Designing a minibinder against a hemerythrin-like protein

Our target is a hemerythrin-like domain-containing protein from Telmatospirillum.

Here is its sequence: MAGVSDTEDGVELSEEVMDGEHAAQIRLLESFERGLLENRNKDELVIVLDRLVEFTNLHFMSEEILMQQRAYPGVGVHVKEHDSLLEQVRKIQTVFNDGDQTMTVEELKTLRAWLVDHIKTKDQAFVSFLQKVRMEEV

And here is the minibinder we start from: QQSAKSLYKFLLSKLPRMKDMSPFSVKTLIKLIYDIVEDFYEARKDDDDDADVLEKLLSLIKSIIDEDDDASVSSRLSKLIDFLEEVVNQ

Every structure and binding effect we discuss is inferred by computation, and none has been measured.

We begin with E38Q, which is likely a wash for predicted binding. Position 38, on the binder's second helix, makes no lasting contact with the target as either glutamate or glutamine. The starting design remains our baseline, the best design so far, on which each step builds.

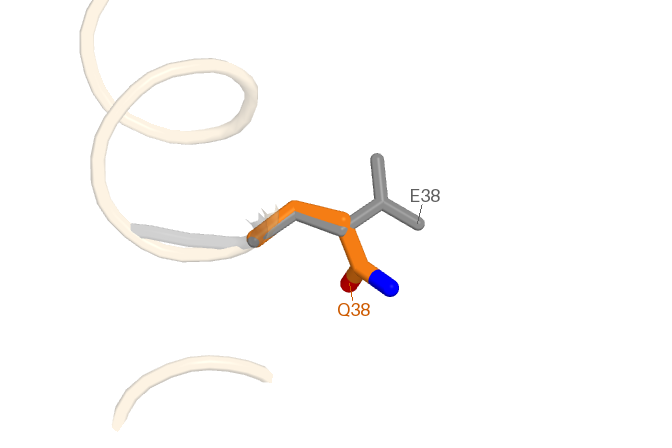
E38Q, with the old binder laid onto the new pose, has the old side chain in gray and the new in orange; target residues are blue in close-ups, but none is near enough here. In every panel, a dashed line is a polar contact in that particular model; the text counts only contacts that most of the models share.

Binding by the R17K variant is predicted to surpass that of the baseline. On the binder's first helix, Arg17 rests against the target's Met61 and forms a salt bridge with its Glu64. Lysine keeps the positive charge and the methionine contact but loses that bridge, so the contacts don't explain the gain. We carry R17K forward.

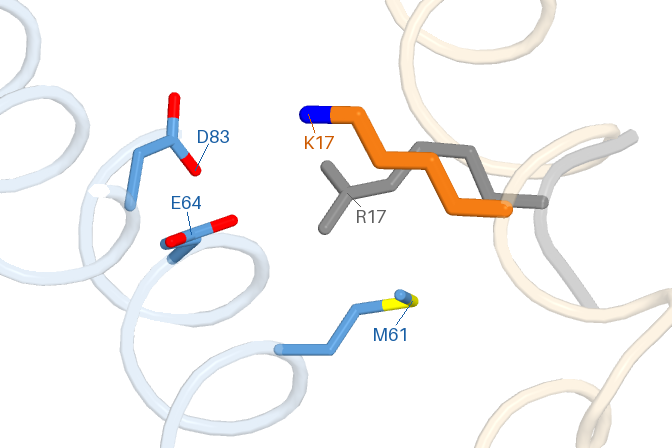
R17K with target Met61, Glu64 and Asp83.

Given S25F+L29V, we would expect greatly diminished binding. On the binder's second helix, Ser25 hydrogen-bonds to target Glu54, while Leu29 lies against target Leu58, Met61, Ser62 and Ile65. The variant can't be placed reliably on the target. Phenylalanine lacks serine's hydroxyl and valine has less reach than leucine, so either mutation could be responsible.

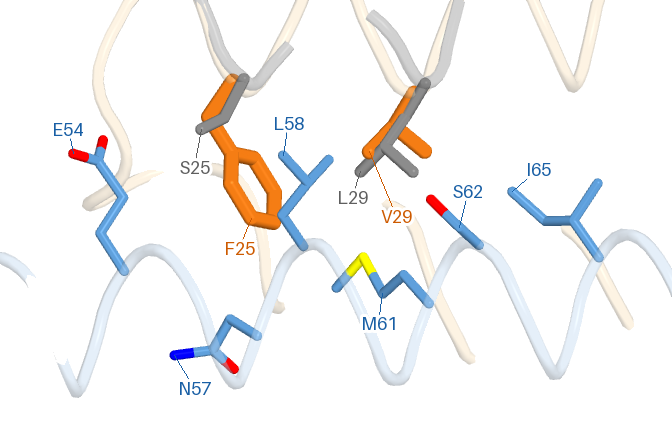
S25F+L29V with target Glu54, Leu58, Met61, Ser62 and Ile65.

Here's the takeaway for S25D: predicted binding deteriorates. The new aspartate touches target Leu58, but the hydrogen bond to target Glu54 is gone, and so are the bonds that binder Ser22 makes to that glutamate. Plausibly, the two negative charges repel and unsettle the whole polar cluster. We keep the serine.

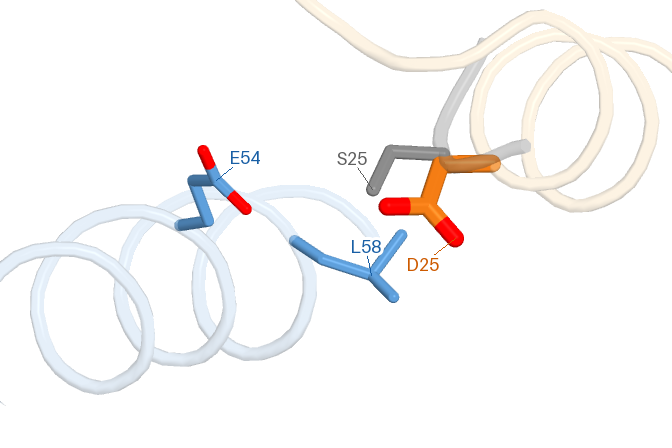
S25D with target Glu54 and Leu58.

The next step, S59D, is predicted to make little difference. Position 59 sits on the binder's third helix, where neither serine nor aspartate steadily engages the target, and the baseline stands.

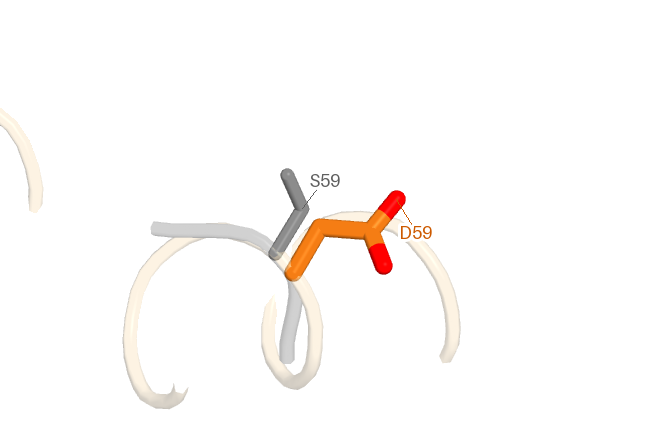
S59D, with no target residue near enough to draw.

Modelled binding by the S13E variant resembles that of the baseline. Ser13, on the binder's first helix, has no regular partner, and the longer glutamate only grazes target Val79. We leave it behind.

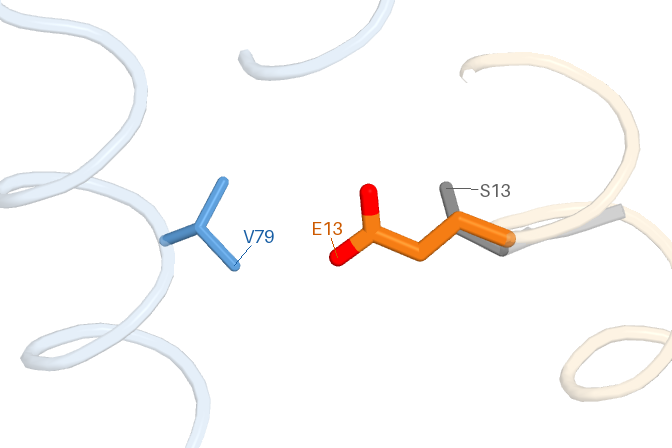
S13E with target Val79.

With S25W+L32F, we would expect much weaker binding. In the baseline, binder Ser25 bonds to target Glu54, and Leu32, two turns along the same binder helix, sits against target Ser62. No dependable bound arrangement emerges for the variant. The lost hydroxyl, crowding by the rings, or both may be to blame.

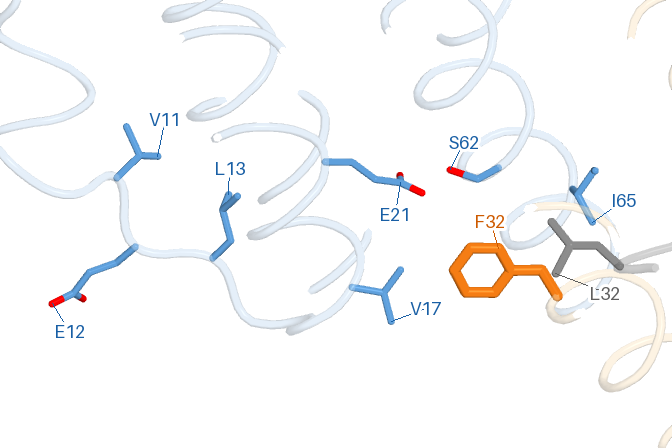
L32F from this pair, with target residues including Val11, Leu13, Ser62 and Ile65.

For F10A, the takeaway is that predicted binding deteriorates sharply. Phe10, on the binder's first helix, lays its ring against target Ile65 and Gln68. Alanine leaves just a methyl group, and the binder's placement becomes uncertain. Since this mutation comes alone, we can infer that the ring is an important anchor.

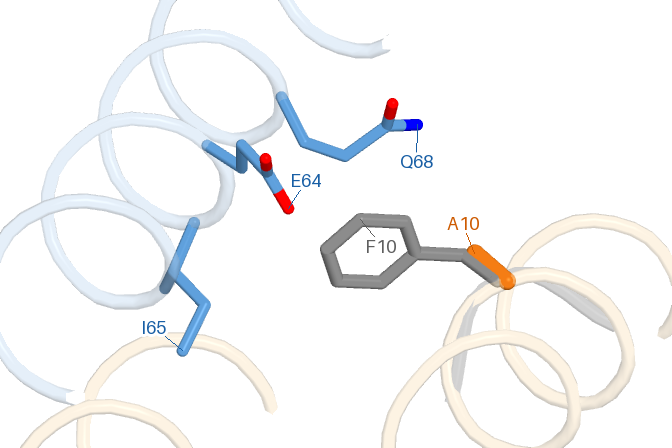
F10A, laid onto the earlier design's pose, with target Glu64, Ile65 and Gln68.

L29K+L32W is likely a major setback for computed binding. Binder Lys29 keeps leucine's contacts with target Leu58, Met61 and Ile65, and now hydrogen-bonds to target Ser62. Binder Trp32 still meets that serine, reaches target Leu13 and Ile65, and bonds to the backbone of target Val11. The binder's Gln2 and Ile36 also pick up target Gln68.

But binder Ser22 and Ser25 both let go of target Glu54. That loss, or the cost of putting a charge among nonpolar side chains, may outweigh everything gained. Added contacts need not make a better design, and both leucines stay.

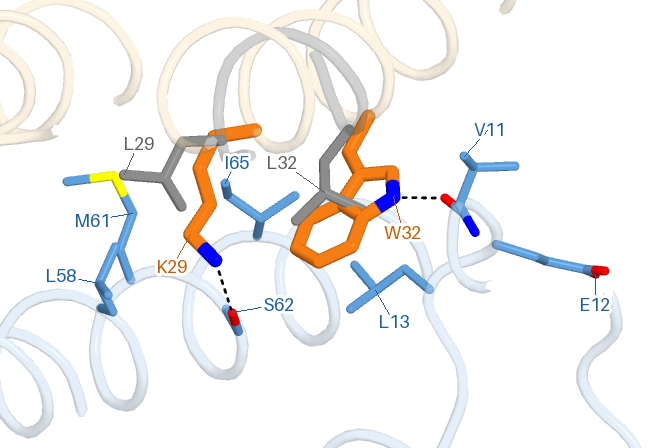
L29K+L32W with target Val11, Leu13, Leu58, Met61, Ser62 and Ile65.

The S22T+D70K variant is predicted to bind better than the baseline. In a binder loop, Thr22 preserves serine's backbone and side-chain hydrogen bonds to target Glu54 and, with a methyl group more, also nestles against it. Position 70, on the binder's fourth helix, has no stable target contact before or after. The threonine offers the more visible explanation, but the charge reversal could help against this acidic target, and we can't separate the two. Both join the baseline.

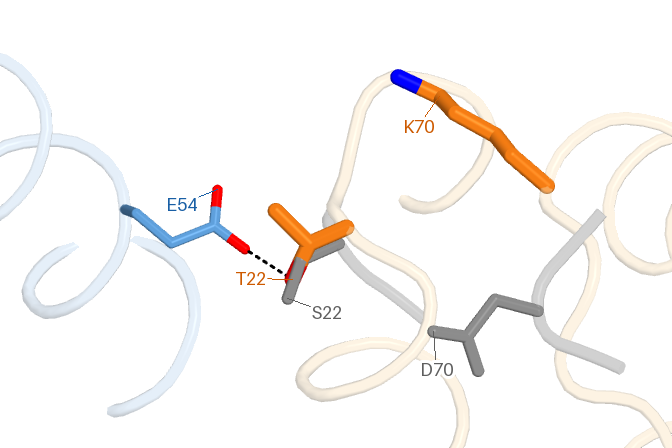
S22T+D70K with target Glu54.

Given K14L, we would expect essentially unaltered binding. Lys14, on the binder's first helix, touches target Met61 and Glu64 and forms a salt bridge with the latter. Leucine leans on target Met61 and Ile65 instead, and binder Met21 gains contact with that methionine too. Nonpolar packing seems to make up for the lost bridge, but with no net gain we keep lysine.

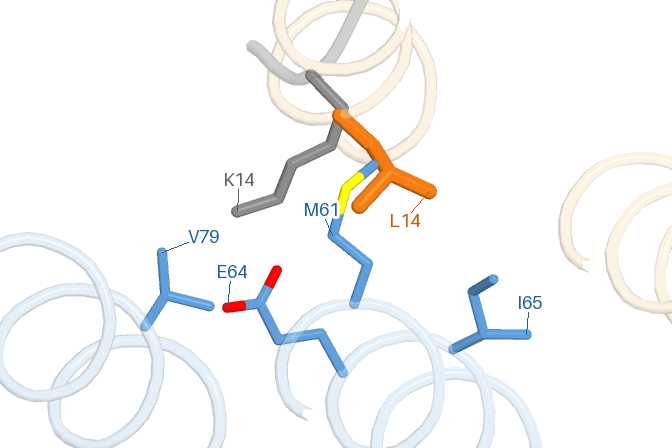
K14L with target Met61, Glu64, Ile65 and Val79.

The message from D35T is that predicted binding holds steady. Neither aspartate nor threonine finds a consistent partner from this spot on the binder's second helix, and the baseline is unchanged.

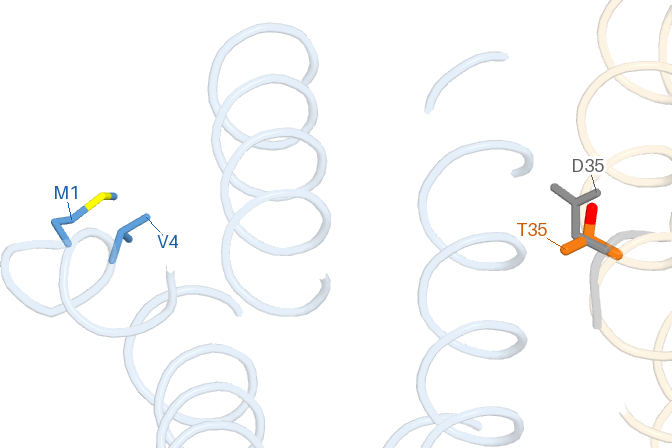
D35T with target Met1 and Val4.

F10W+M18S is predicted to be a severe setback. On the binder's first helix, Phe10 covers target Ile65 and Gln68, and Met18 meets target Met61. The variant yields no trustworthy complex. Tryptophan may be too bulky, or serine too small and polar to replace methionine; this step can't tell us which.

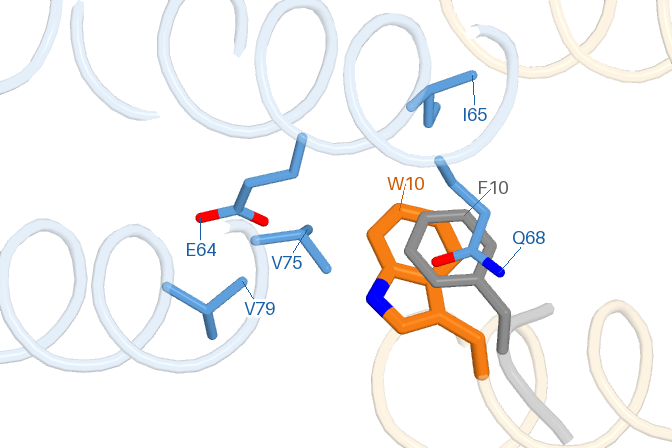
F10W from this pair, laid onto the earlier design's pose, with target residues including Glu64, Ile65 and Gln68.

Computed binding by the D35Q variant is about level with the baseline. Glutamine is long enough to reach target Val11, which aspartate does not, but that contact apparently adds little. We don't adopt it.

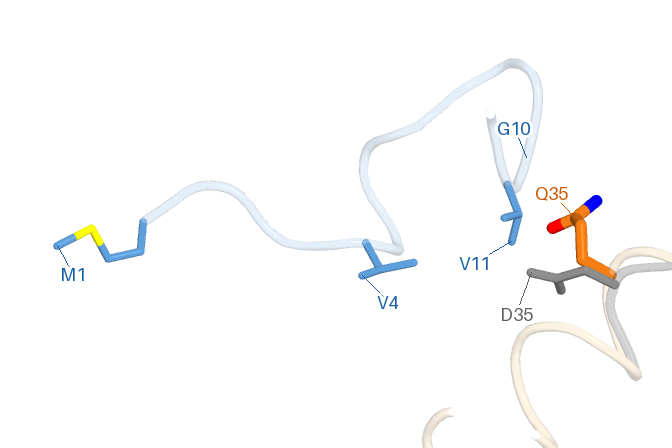
D35Q with target Met1, Val4, Gly10 and Val11.

With K17F, we would expect diminished binding. In the current baseline, binder Lys17 lies along target Met61 and forms a salt bridge with target Asp83. Phenylalanine can't form that bridge and only brushes the methionine, while binder Lys14 loses its packing against target Glu64. The site seems to suit lysine's slim, flexible chain and charged tip, so lysine stays.

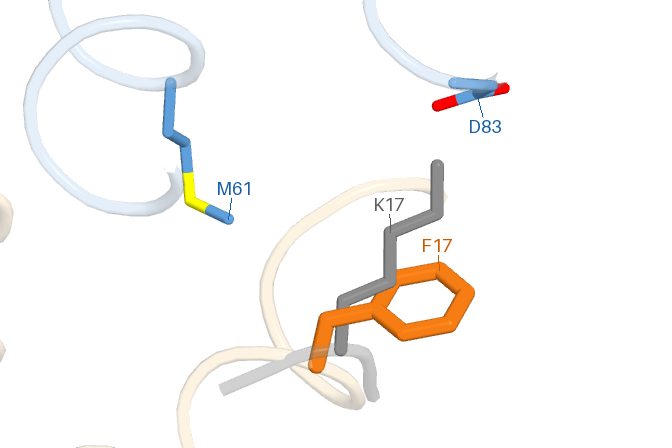
K17F with target Met61 and Asp83.

Here's the takeaway for T22H: modelled binding declines. Histidine still sits against target Glu54, but threonine's backbone and side-chain hydrogen bonds both disappear. Serine makes those bonds too, so a small hydroxyl-bearing residue probably fits this binder loop better than a ring. We keep threonine.

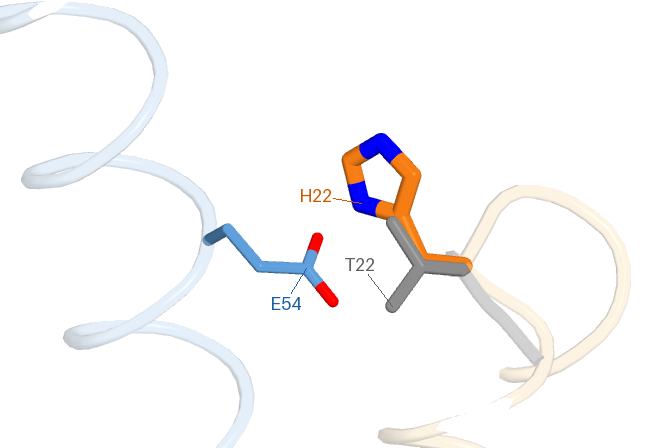
T22H with target Glu54.

I36F is likely an improvement in predicted binding. Ile36, on the binder's second helix, contacts target Ile65 and Gln69. Phenylalanine holds on to both and adds target Gln68, presumably because its broad ring covers more of the target helix. We carry it forward.

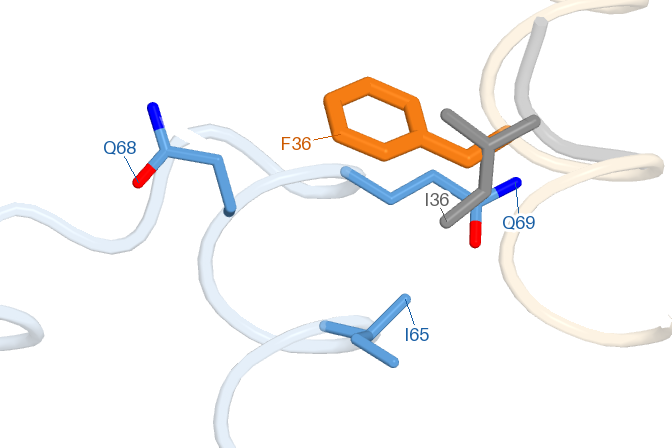
I36F with target Ile65, Gln68 and Gln69.

That makes R17K+S22T+I36F+D70K our best design overall, predicted to bind far better than the one we started with.

Here is its sequence: QQSAKSLYKFLLSKLPKMKDMTPFSVKTLIKLIYDFVEDFYEARKDDDDDADVLEKLLSLIKSIIDEDDKASVSSRLSKLIDFLEEVVNQ

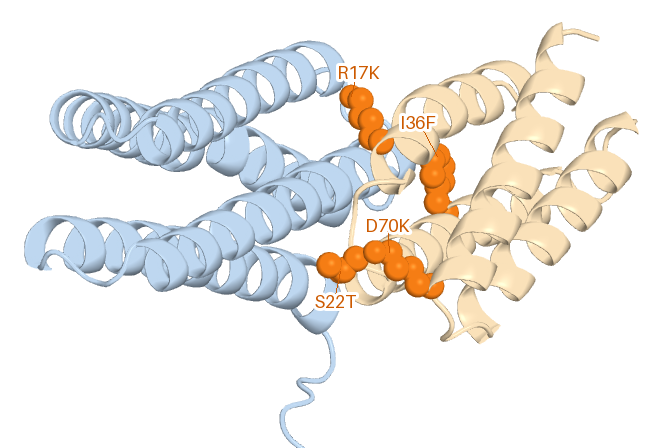
The final complex, with the target in pale blue, the binder in pale orange and the side chains that differ from the start as orange spheres.

So what does this target want? The predictions favor a binder that covers the helical face carrying the target's Leu58, Met61 and Ile65 with nonpolar side chains. The binder's Met18, Leu29, Leu32 and Ile33 supply that cover, and phenylalanines at 10 and 36 extend it toward target Gln68 and Gln69. At the other end, they favor small hydroxyl-bearing residues, binder Thr22 and Ser25, hydrogen-bonded to target Glu54. At binder position 17, lysine does better than arginine or phenylalanine, while position 14 accepts lysine or leucine.

On the binder, the predictions argue against stripping the ring from position 10, placing an acid at 25, or giving up the hydrogen bonds at 22. With less certainty, since the mutations come in pairs, they also disfavor large rings at 25 and 32, valine or lysine at 29, tryptophan at 10 and serine at 18. The changes tried at 13, 35, 38 and 59 matter little. What the predictions reward is broader packing along the target helix, with the hydrogen bonds to its Glu54 kept intact.